# Mutating a Helical Minibinder at the Active-Site Face of Thioredoxin

The target is thioredoxin from the tapeworm family Diphyllobothriidae, possibly one domain of a longer protein. Its partner is a minibinder of 83 residues.

Target sequence (thioredoxin): MVVLKIASSEEFKEKIATGPSIVDFYATWCGPCKMLAPKLEKLAEDTKNVVFLKVDVDECEDLAQTYEVTAMPTIIGFKDGTYVNRVVGANEDQIKELLKKLTE

Starting binder sequence: GEEEFEEEIQSILERVKRRLSPRVYRFFLRFFRQALAHGGDEEFLRRTERYFLRYLKRRGVPEEAPRFVRRVLDELIELLRNQ

Backbone model:
């Protein structure tokens, strides 16, 4: 699978509604976000049954407000549309732990 | 030196904790940790500062909070530049 870019709040709600998903809230000017992106793409290729999404906080300010995203990257996990947990910062080990929790 | 840097950082944190609501202080801490991790990249810090001030404004916090936060963030960025 690949990391799907979300363009609107409506699309976001649809994509997280069923099953586990993980969302990368990022900014185009964020160096740590750029370094994390290829690692998330690899995780998406290697992980079955989890929807991987990304949201540009400058394009989707309403989503950034809703989920209180004040630092980038912020990685948030969902299960059947329900918030599970988040990782603030480009911490690959913590992101893998979040993925493990989402697939339990 | 490093001791003076740490003292100035603690001063910033104490002022922020006294002036901001617990919720806004939590938001500030997320930014603050990011700033410490990436202090050598001033352009990134200025864009992050601009994003955070806009975030607070959209959140609807009282105007004195964003003004105070701006002053403290400018102080922090300047302090990090000298490291």
């Amino acid at each position: 699978m690949v990391v799907l870019k979300i363009a609107s709040s409506e699309e976001f709600k649809e994509k997280i509604a069923t099953g586990p998903s993980i969302v990368d809230f990022y900014a185009t000017w964020c160096g740590p976000c750029k370094m994390l992106a290829p690692k998330l793409e690899k995780l998406a290729e290697d992980t079955k049954n989890v929807v991987f999404l990304k949201v540009d906080v400058d394009e989707c300010e309403d989503l950034a407000q809703t989920y209180e995203v004040t630092a980038m990257p912020t990685i948030i996990g969902f299960k059947d549309g329900t918030y599970v947990n988040r990782v603030v910062g480009a911490n690959e080990d913590q992101i893998k732990e979040l993925l493990k929790k989402l697939t339990e | 030196g490093e001791e003076e840097f740490e003292e100035e950082i603690q001063s910033i944190l104490e002022r922020v904790k006294r002036r901001l609501s617990p919720r806004v202080y939590r938001f500030f801490l997320r930014f603050f940790r990011q700033a410490l991790a990436h202090g050598g990249d001033e352009e990134f810090l200025r864009r992050t500062e601009r994003y955070f001030l806009r975030y607070l404004k959209r959140r609807g916090v009282p105007e004195e909070a964003p003004r105070f936060v701006r002053r403290v963030l400018d102080e922090l960025i300047e302090l990090l530049r000298n490291q």

## The site

Thioredoxins carry out disulfide chemistry through a conserved WCGPC motif, and the binder was modelled against the surface around it. One part of the site is the motif itself, with W29, C30 and P32 exposed. Beside it lies the loop V69, T70, A71 and M72, which offers both greasy surface and free backbone groups. A third part is acidic and polar: E61, D62, Q65 and E68. R86 and V88 lie on neighbouring strands.

The binder met this surface with its second and third helices and the loop between them. On helix 2, R23 and R26 formed salt bridges with the target's E68, F27 lay against E68 and T70, and R30 hydrogen-bonded to the backbone of E68. From the loop, H38 covered P32. On helix 3, F44 sat against W29, C30 and P32, while Y51 reached W29, V57, T70 and M72. Further along, Y55, R58 and R59 addressed the acidic and polar patch.

No binding was measured: the structures are computed, and the effect of each sequence change was judged from how a structure predictor scored the modelled interface. In what follows, every mutation is in the binder, and each mutant is compared with the parent sequence, meaning the best design up to that point.

## F31Y and H38I

The mutant carrying F31Y and H38I had a far lower predicted affinity than the parent sequence, which was kept. In the parent, F31 on helix 2 only grazed the target's T70, while H38 in the loop covered P32. The mutant gave no dependable placement, so its new contacts cannot be read. Tyrosine adds a polar hydroxyl beside a mostly greasy loop, which may have hurt, but the two changes were not separated.

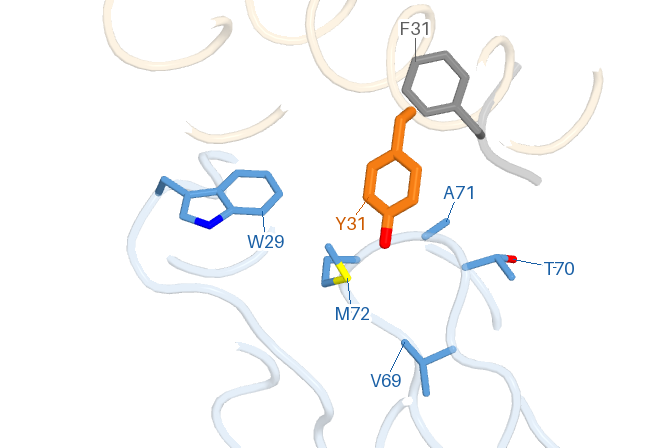
Close-up of F31Y, with the old side chain in gray, the new one in orange and the target's W29, V69, T70, A71 and M72 in blue. Dashes in these pictures mark polar contacts in a single prediction; the description keeps to bonds found in a majority of the models.

## Y51N

Y51N alone made a much poorer predicted binder, and Y51 stayed. This helix 3 tyrosine had touched the target's W29, V57, T70 and M72, and its side chain had hydrogen-bonded to the backbone of V69. With asparagine, the predictor found no reliable arrangement of the complex. The likely reason is size: asparagine is polar but small and has no aromatic ring to cover so many residues.

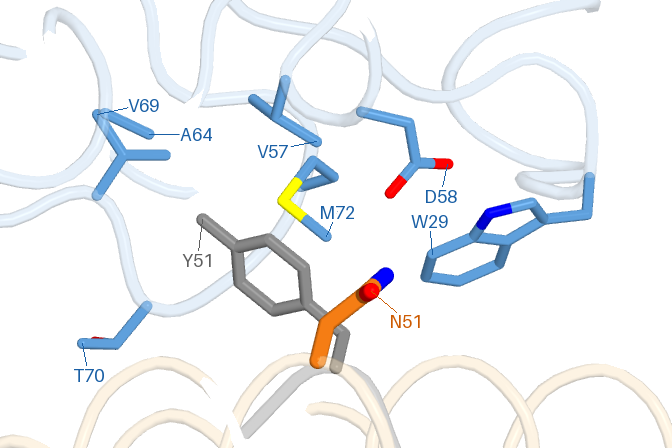
Close-up of Y51N, laid onto the earlier design's pose, with the target's W29, V57, T70 and M72 among the residues drawn.

## R30I

R30I ranked worse than the parent sequence, and the arginine was retained. From helix 2, R30 had hydrogen-bonded to the backbone of the target's E68, although it also sat near R86, a residue of like charge. Isoleucine removed that repulsion, but its side chain cannot form hydrogen bonds, and this loss probably mattered more. The interface was no longer modelled with confidence.

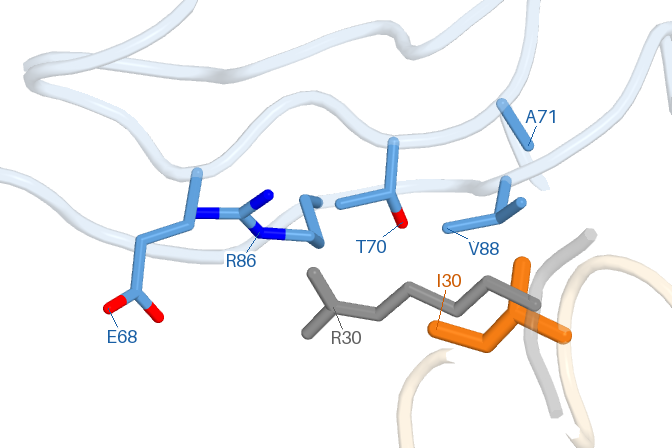
Close-up of R30I, with the target's E68, T70, A71, R86 and V88 drawn.

## F31Y and R47Y

The mutant with F31Y and R47Y was expected to be a much weaker binder, so neither mutation was adopted. F31 had made only slight contact with the target's T70, and R47 on helix 3 had lain against W29. No trustworthy set of contacts replaced these. R47Y gave up a positive charge and a flexible chain for a ring, but the pair cannot show which mutation did the damage.

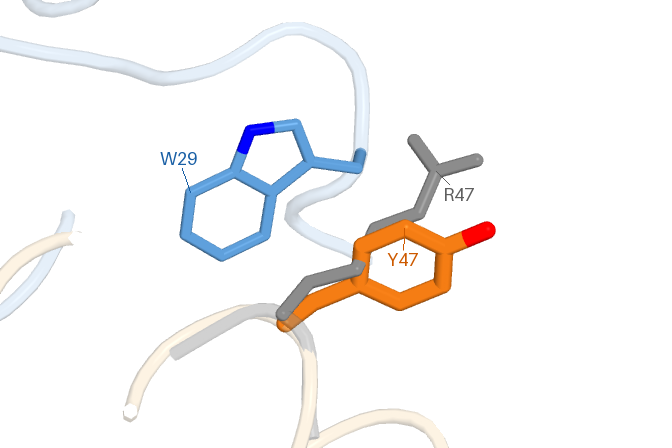
Close-up of R47Y, laid onto the earlier design's pose, with the target's W29 drawn.

## Y55A and R59G

Y55A and R59G together came out far behind in the prediction, and the parent sequence stood. Y55 had rested against the target's Q65, E68 and T70, with a hydrogen bond from its own backbone to Q65. R59, one turn further along helix 3, had used its side chain to hydrogen-bond to the backbone of Q65. Alanine and glycine leave almost no side chain at either place, which probably stripped this end of the interface. The predicted pose was no longer dependable, and the shares of the two mutations are unknown.

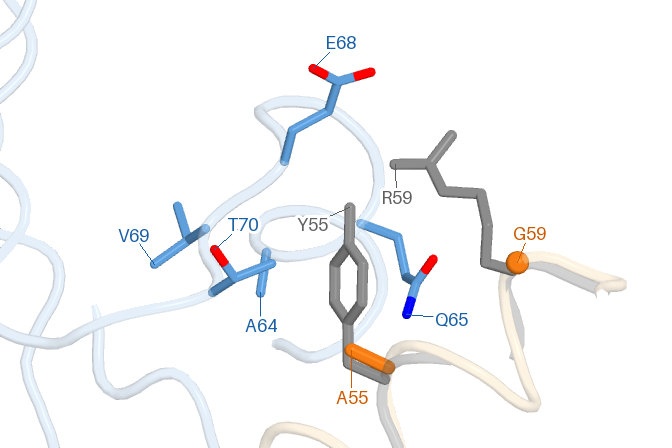
Close-up of Y55A and R59G, laid onto the earlier design's pose, with the target's A64, Q65, E68, V69 and T70 drawn.

## F52V and R59K

Predicted affinity was lower with F52V and R59K, and both were left out. F52 on helix 3 had covered part of the target's T70, while R59 had bonded to the backbone of Q65. The model offered no firm picture of either new side chain. Valine is smaller than phenylalanine and may cover T70 less well, whereas lysine keeps the positive charge of arginine; still, the pair was tested only as a pair.

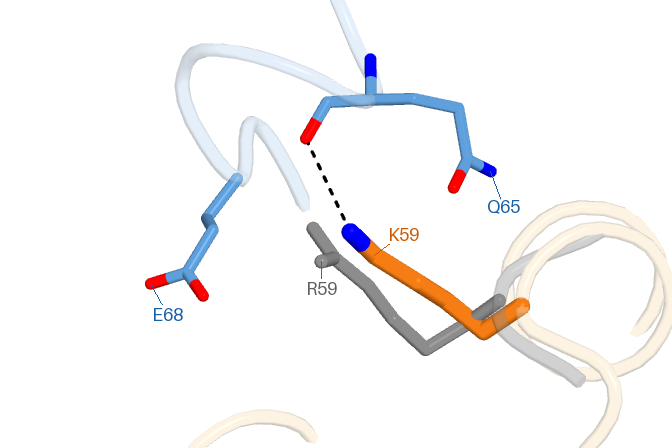
Close-up of R59K, with the target's Q65 and E68 drawn.

## R47K and R59K

With R47K and R59K, the mutant was predicted to bind about as well as the parent sequence, which remained in place. K47 still lay against the target's W29, as R47 had. K59 kept the side-chain hydrogen bond to the backbone of Q65 and also touched Q65 itself, and the backbone of F27 gained a hydrogen bond to T70. Both mutations preserved a long, positively charged side chain, which plausibly explains the small effect.

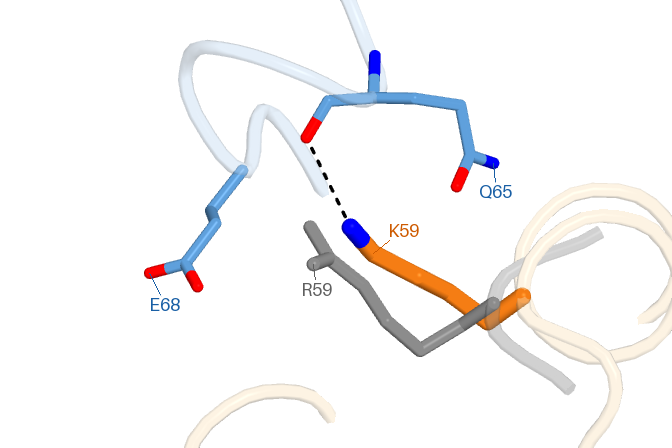
Close-up of R59K, with the target's Q65 and E68 drawn.

## F27W

F27W was a far better predicted binder, and W27 was carried forward into a new parent sequence. On helix 2, F27 had lain against the target's E68 and T70. W27 held both contacts and added a hydrogen bond from its backbone to T70. Nearby, R30 now touched R86 and R59 touched Q65, though Y55 lost its backbone hydrogen bond to Q65. Tryptophan's larger aromatic surface probably suited this spot; as the only mutation, it accounts for the predicted gain.

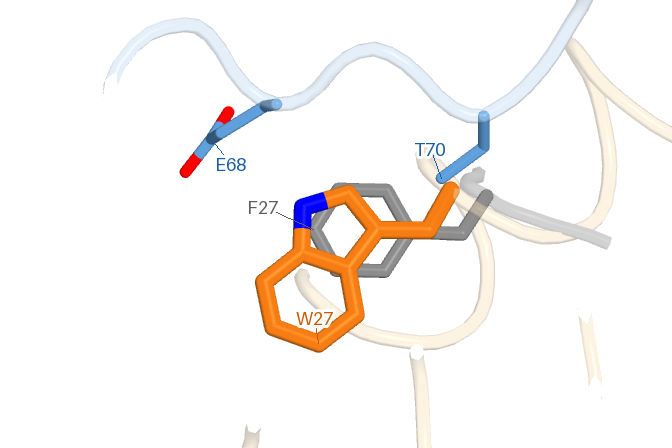
Close-up of F27W, with the target's E68 and T70 drawn.

## W27T

W27T ranked far worse, so the tryptophan stayed. The parent's W27 had covered the target's E68 and T70 and bonded to T70 through its backbone. With threonine, the model lost its confident view of the complex. Threonine is small and has no ring, so it probably could not replace the surface that tryptophan had supplied.

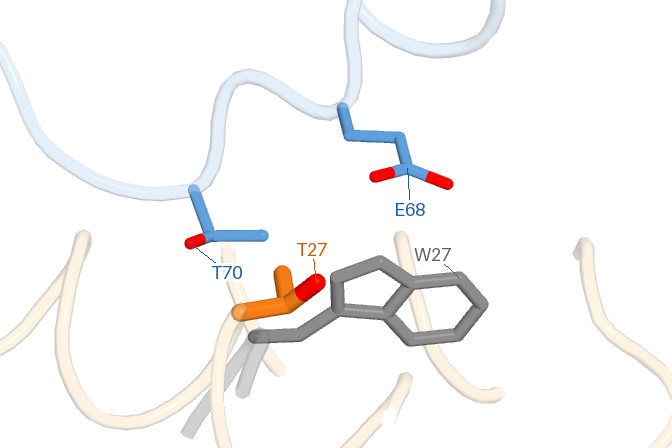
Close-up of W27T, laid onto the earlier design's pose, with the target's E68 and T70 drawn.

## F44L and R47Y

The mutant combining F44L and R47Y was predicted to bind much more weakly, and the parent sequence was unchanged. Near the start of helix 3, F44 had sat against the target's W29, C30 and P32, and R47 had shared the W29 surface. Neither replacement could be placed reliably. Leucine is greasy but lacks an aromatic ring, and tyrosine lacks arginine's charge; either loss could have contributed.

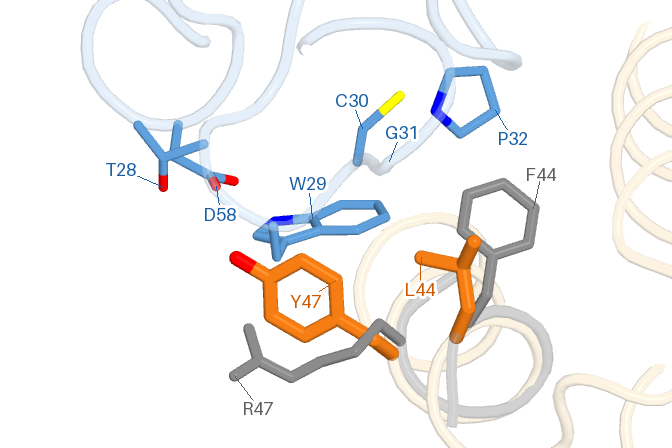
Close-up of F44L and R47Y, laid onto the earlier design's pose, with the target's W29, C30 and P32 among the residues drawn.

## R26Y

R26Y was a far poorer predicted binder, and R26 was kept. This helix 2 arginine had formed a salt bridge with the target's E68. Tyrosine is uncharged at ordinary pH and cannot replace that bridge, which is the simplest explanation for the drop. The mutant's own interface was too uncertain to describe.

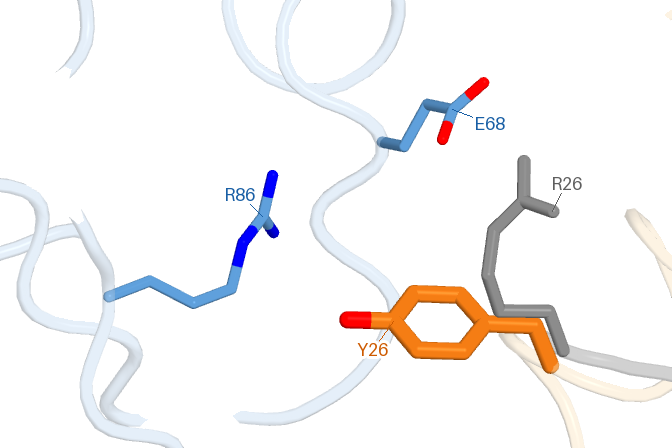
Close-up of R26Y, laid onto the earlier design's pose, with the target's E68 and R86 drawn.

## R30H and R47L

R30H and R47L together gave a much lower predicted affinity, and neither entered the parent sequence. R30 had bonded to the backbone of the target's E68 and lain along R86 despite the like charges; R47 had covered W29. The prediction no longer supported a definite pose. Histidine is shorter than arginine, and leucine has no charge, so both positions lost something, in proportions that cannot be assigned.

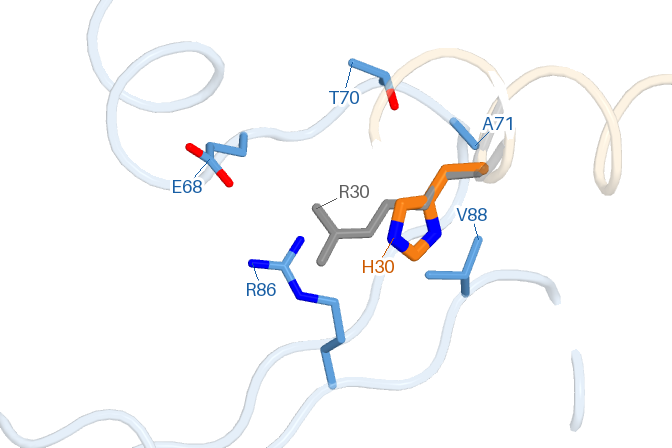
Close-up of R30H, laid onto the earlier design's pose, with the target's E68, T70, A71, R86 and V88 drawn.

## T48S and Y55F

T48S and Y55F together ranked better than the parent sequence, and both were carried forward. On helix 3, T48 had scarcely met the target's W29, whereas S48 lay against it. F55 kept the contacts of Y55 with Q65, E68 and T70 and regained a backbone hydrogen bond to Q65. Phenylalanine keeps the ring without the hydroxyl, which may suit this contact, but the gain belongs to the pair.

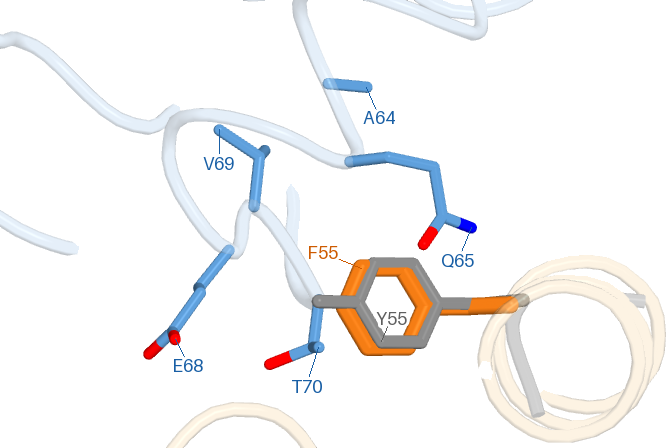
Close-up of Y55F, with the target's A64, Q65, E68, V69 and T70 drawn.

## L45A

L45A left the predicted affinity about the same, and the parent sequence kept its leucine. L45 on helix 3 had no steady contact with the target, and neither did A45. The one recorded difference was elsewhere, where R30 stopped touching V88. A side chain that does not meet the target can probably be trimmed at little cost to the interface.

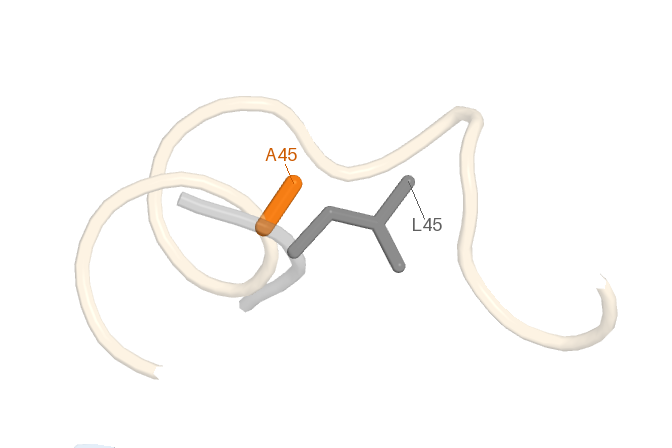
Close-up of L45A, where no target residue is close enough to be drawn.

## R47K and F55R

The mutant with R47K and F55R came out behind the parent sequence, which was retained. K47 still covered the target's W29. R55 formed a salt bridge with E61 and hydrogen bonds to E61 and Q65, but it gave up F55's contact with E68 and T70. Y51 newly touched V69 and R54 bridged to D58, while R58 no longer lay against E61. The added polar bonds evidently did not make up for what was lost, perhaps because arginine cannot supply an aromatic face.

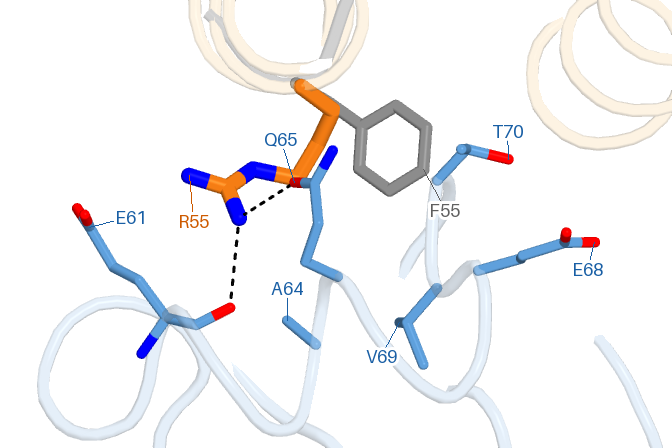
Close-up of F55R, with the target's E61, A64, Q65, E68, V69 and T70 drawn.

## F44Y

F44Y made little difference to the predicted affinity, and F44 remained in the parent sequence. Y44 held the contacts with the target's W29, C30 and P32 and added a side-chain hydrogen bond to the backbone of M72. In exchange, Q34 lost its own bond to that backbone and came to touch V88. Keeping the aromatic ring probably preserved most of what this position contributed.

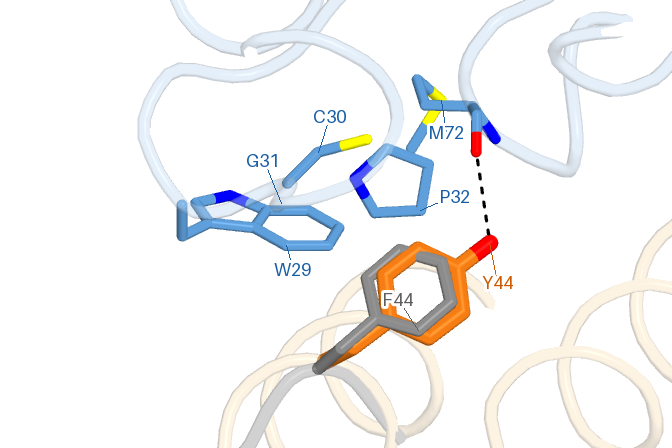
Close-up of F44Y, with the target's W29, C30, G31, P32 and M72 drawn.

## R47F

R47F alone was expected to be a far weaker binder, and the arginine stayed. R47 had lain against the target's W29, a contact that an aromatic residue might also seem able to make. Instead, the model gave no convincing pose. Phenylalanine lacks arginine's charge and flexible chain, and one or both probably mattered here.

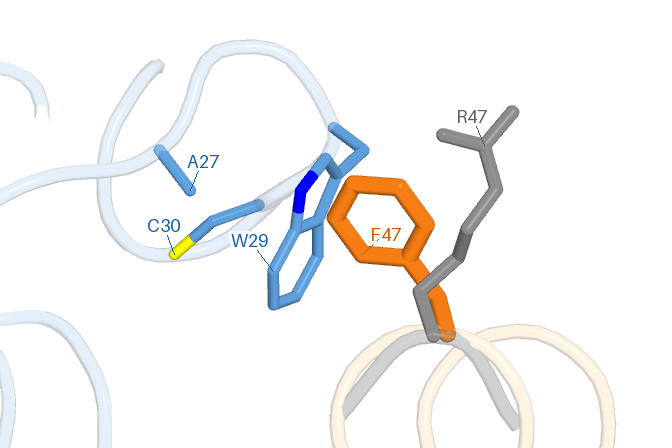
Close-up of R47F, laid onto the earlier design's pose, with the target's A27, W29 and C30 drawn.

## F31V and R59Q

F31V and R59Q together made a better predicted binder, and both were carried forward. V31 lay against the target's T70, where F31 had only brushed T70 and A71. Q59 kept its side-chain hydrogen bonds to Q65 and to that residue's backbone, and added one from its own backbone, but lost R59's salt bridge with E68. S48 also lost its contact with W29, and F55 its backbone bond to Q65. These mixed changes do not clearly explain the gain, nor show which mutation produced it.

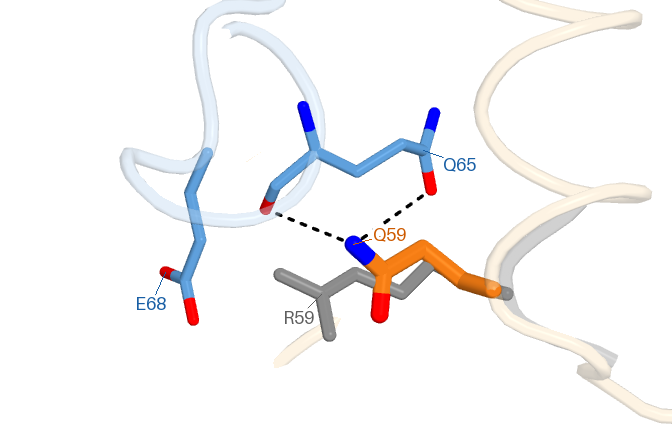
Close-up of R59Q, with the target's Q65 and E68 drawn.

## The final design

The best design overall carried F27W, F31V, T48S, Y55F and R59Q, and its predicted affinity was far higher than that of the starting binder. The model placed its interface with confidence.

Final binder sequence: GEEEFEEEIQSILERVKRRLSPRVYRWFLRVFRQALAHGGDEEFLRRSERYFLRFLKRQGVPEEAPRFVRRVLDELIELLRNQ

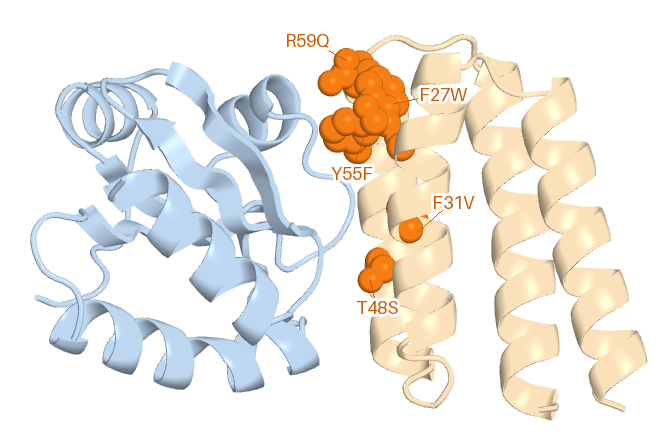
The whole final complex, with the target in pale blue, the binder in pale orange and the side chains that differ from the start shown as orange spheres.

## What this target wants from a binder

The predictions favor broad aromatic side chains over the greasy parts of the site. Position 27 had the clearest preference: tryptophan was far ahead of phenylalanine, and threonine was far behind tryptophan, each as a single mutation. Y51, which spans W29 and the V69 to M72 loop, should not be cut down to asparagine. At position 44, phenylalanine and tyrosine were about equal, while leucine failed in company with R47Y. Position 55 also appears to want a ring: phenylalanine was in a better pair, and alanine and arginine in poorer ones. F52V likewise fared worse, but only alongside R59K.

Around E68, positive charge is worth keeping. R26 was needed for its salt bridge, and R30 did better than isoleucine despite its closeness to the target's R86. Position 47, over W29, favored a long, charged side chain: phenylalanine alone was far worse, tyrosine and leucine appeared only in failing pairs, and lysine was tolerated in one pair but present in a weaker one.

Position 59 seems to want a side chain that can hydrogen-bond to Q65. Lysine and glutamine both made that bond, while glycine, which cannot, appeared in a failing pair. Full charge there looks dispensable. At position 31, valine was in a better pair and tyrosine in two much worse ones, so a greasy side chain without a hydroxyl is the safer choice. H38 is best left alone, though isoleucine was tried only beside F31Y. Position 45, away from the target, offers freedom but little predicted gain.

The mutations to avoid, then, are those that shrink the aromatic contacts, remove the arginines facing E68 or put a ring at position 47. New polar bonds are no sure remedy, as F55R suggested. All of this is what the predictions favor, and only experiment can show whether any of these designs binds.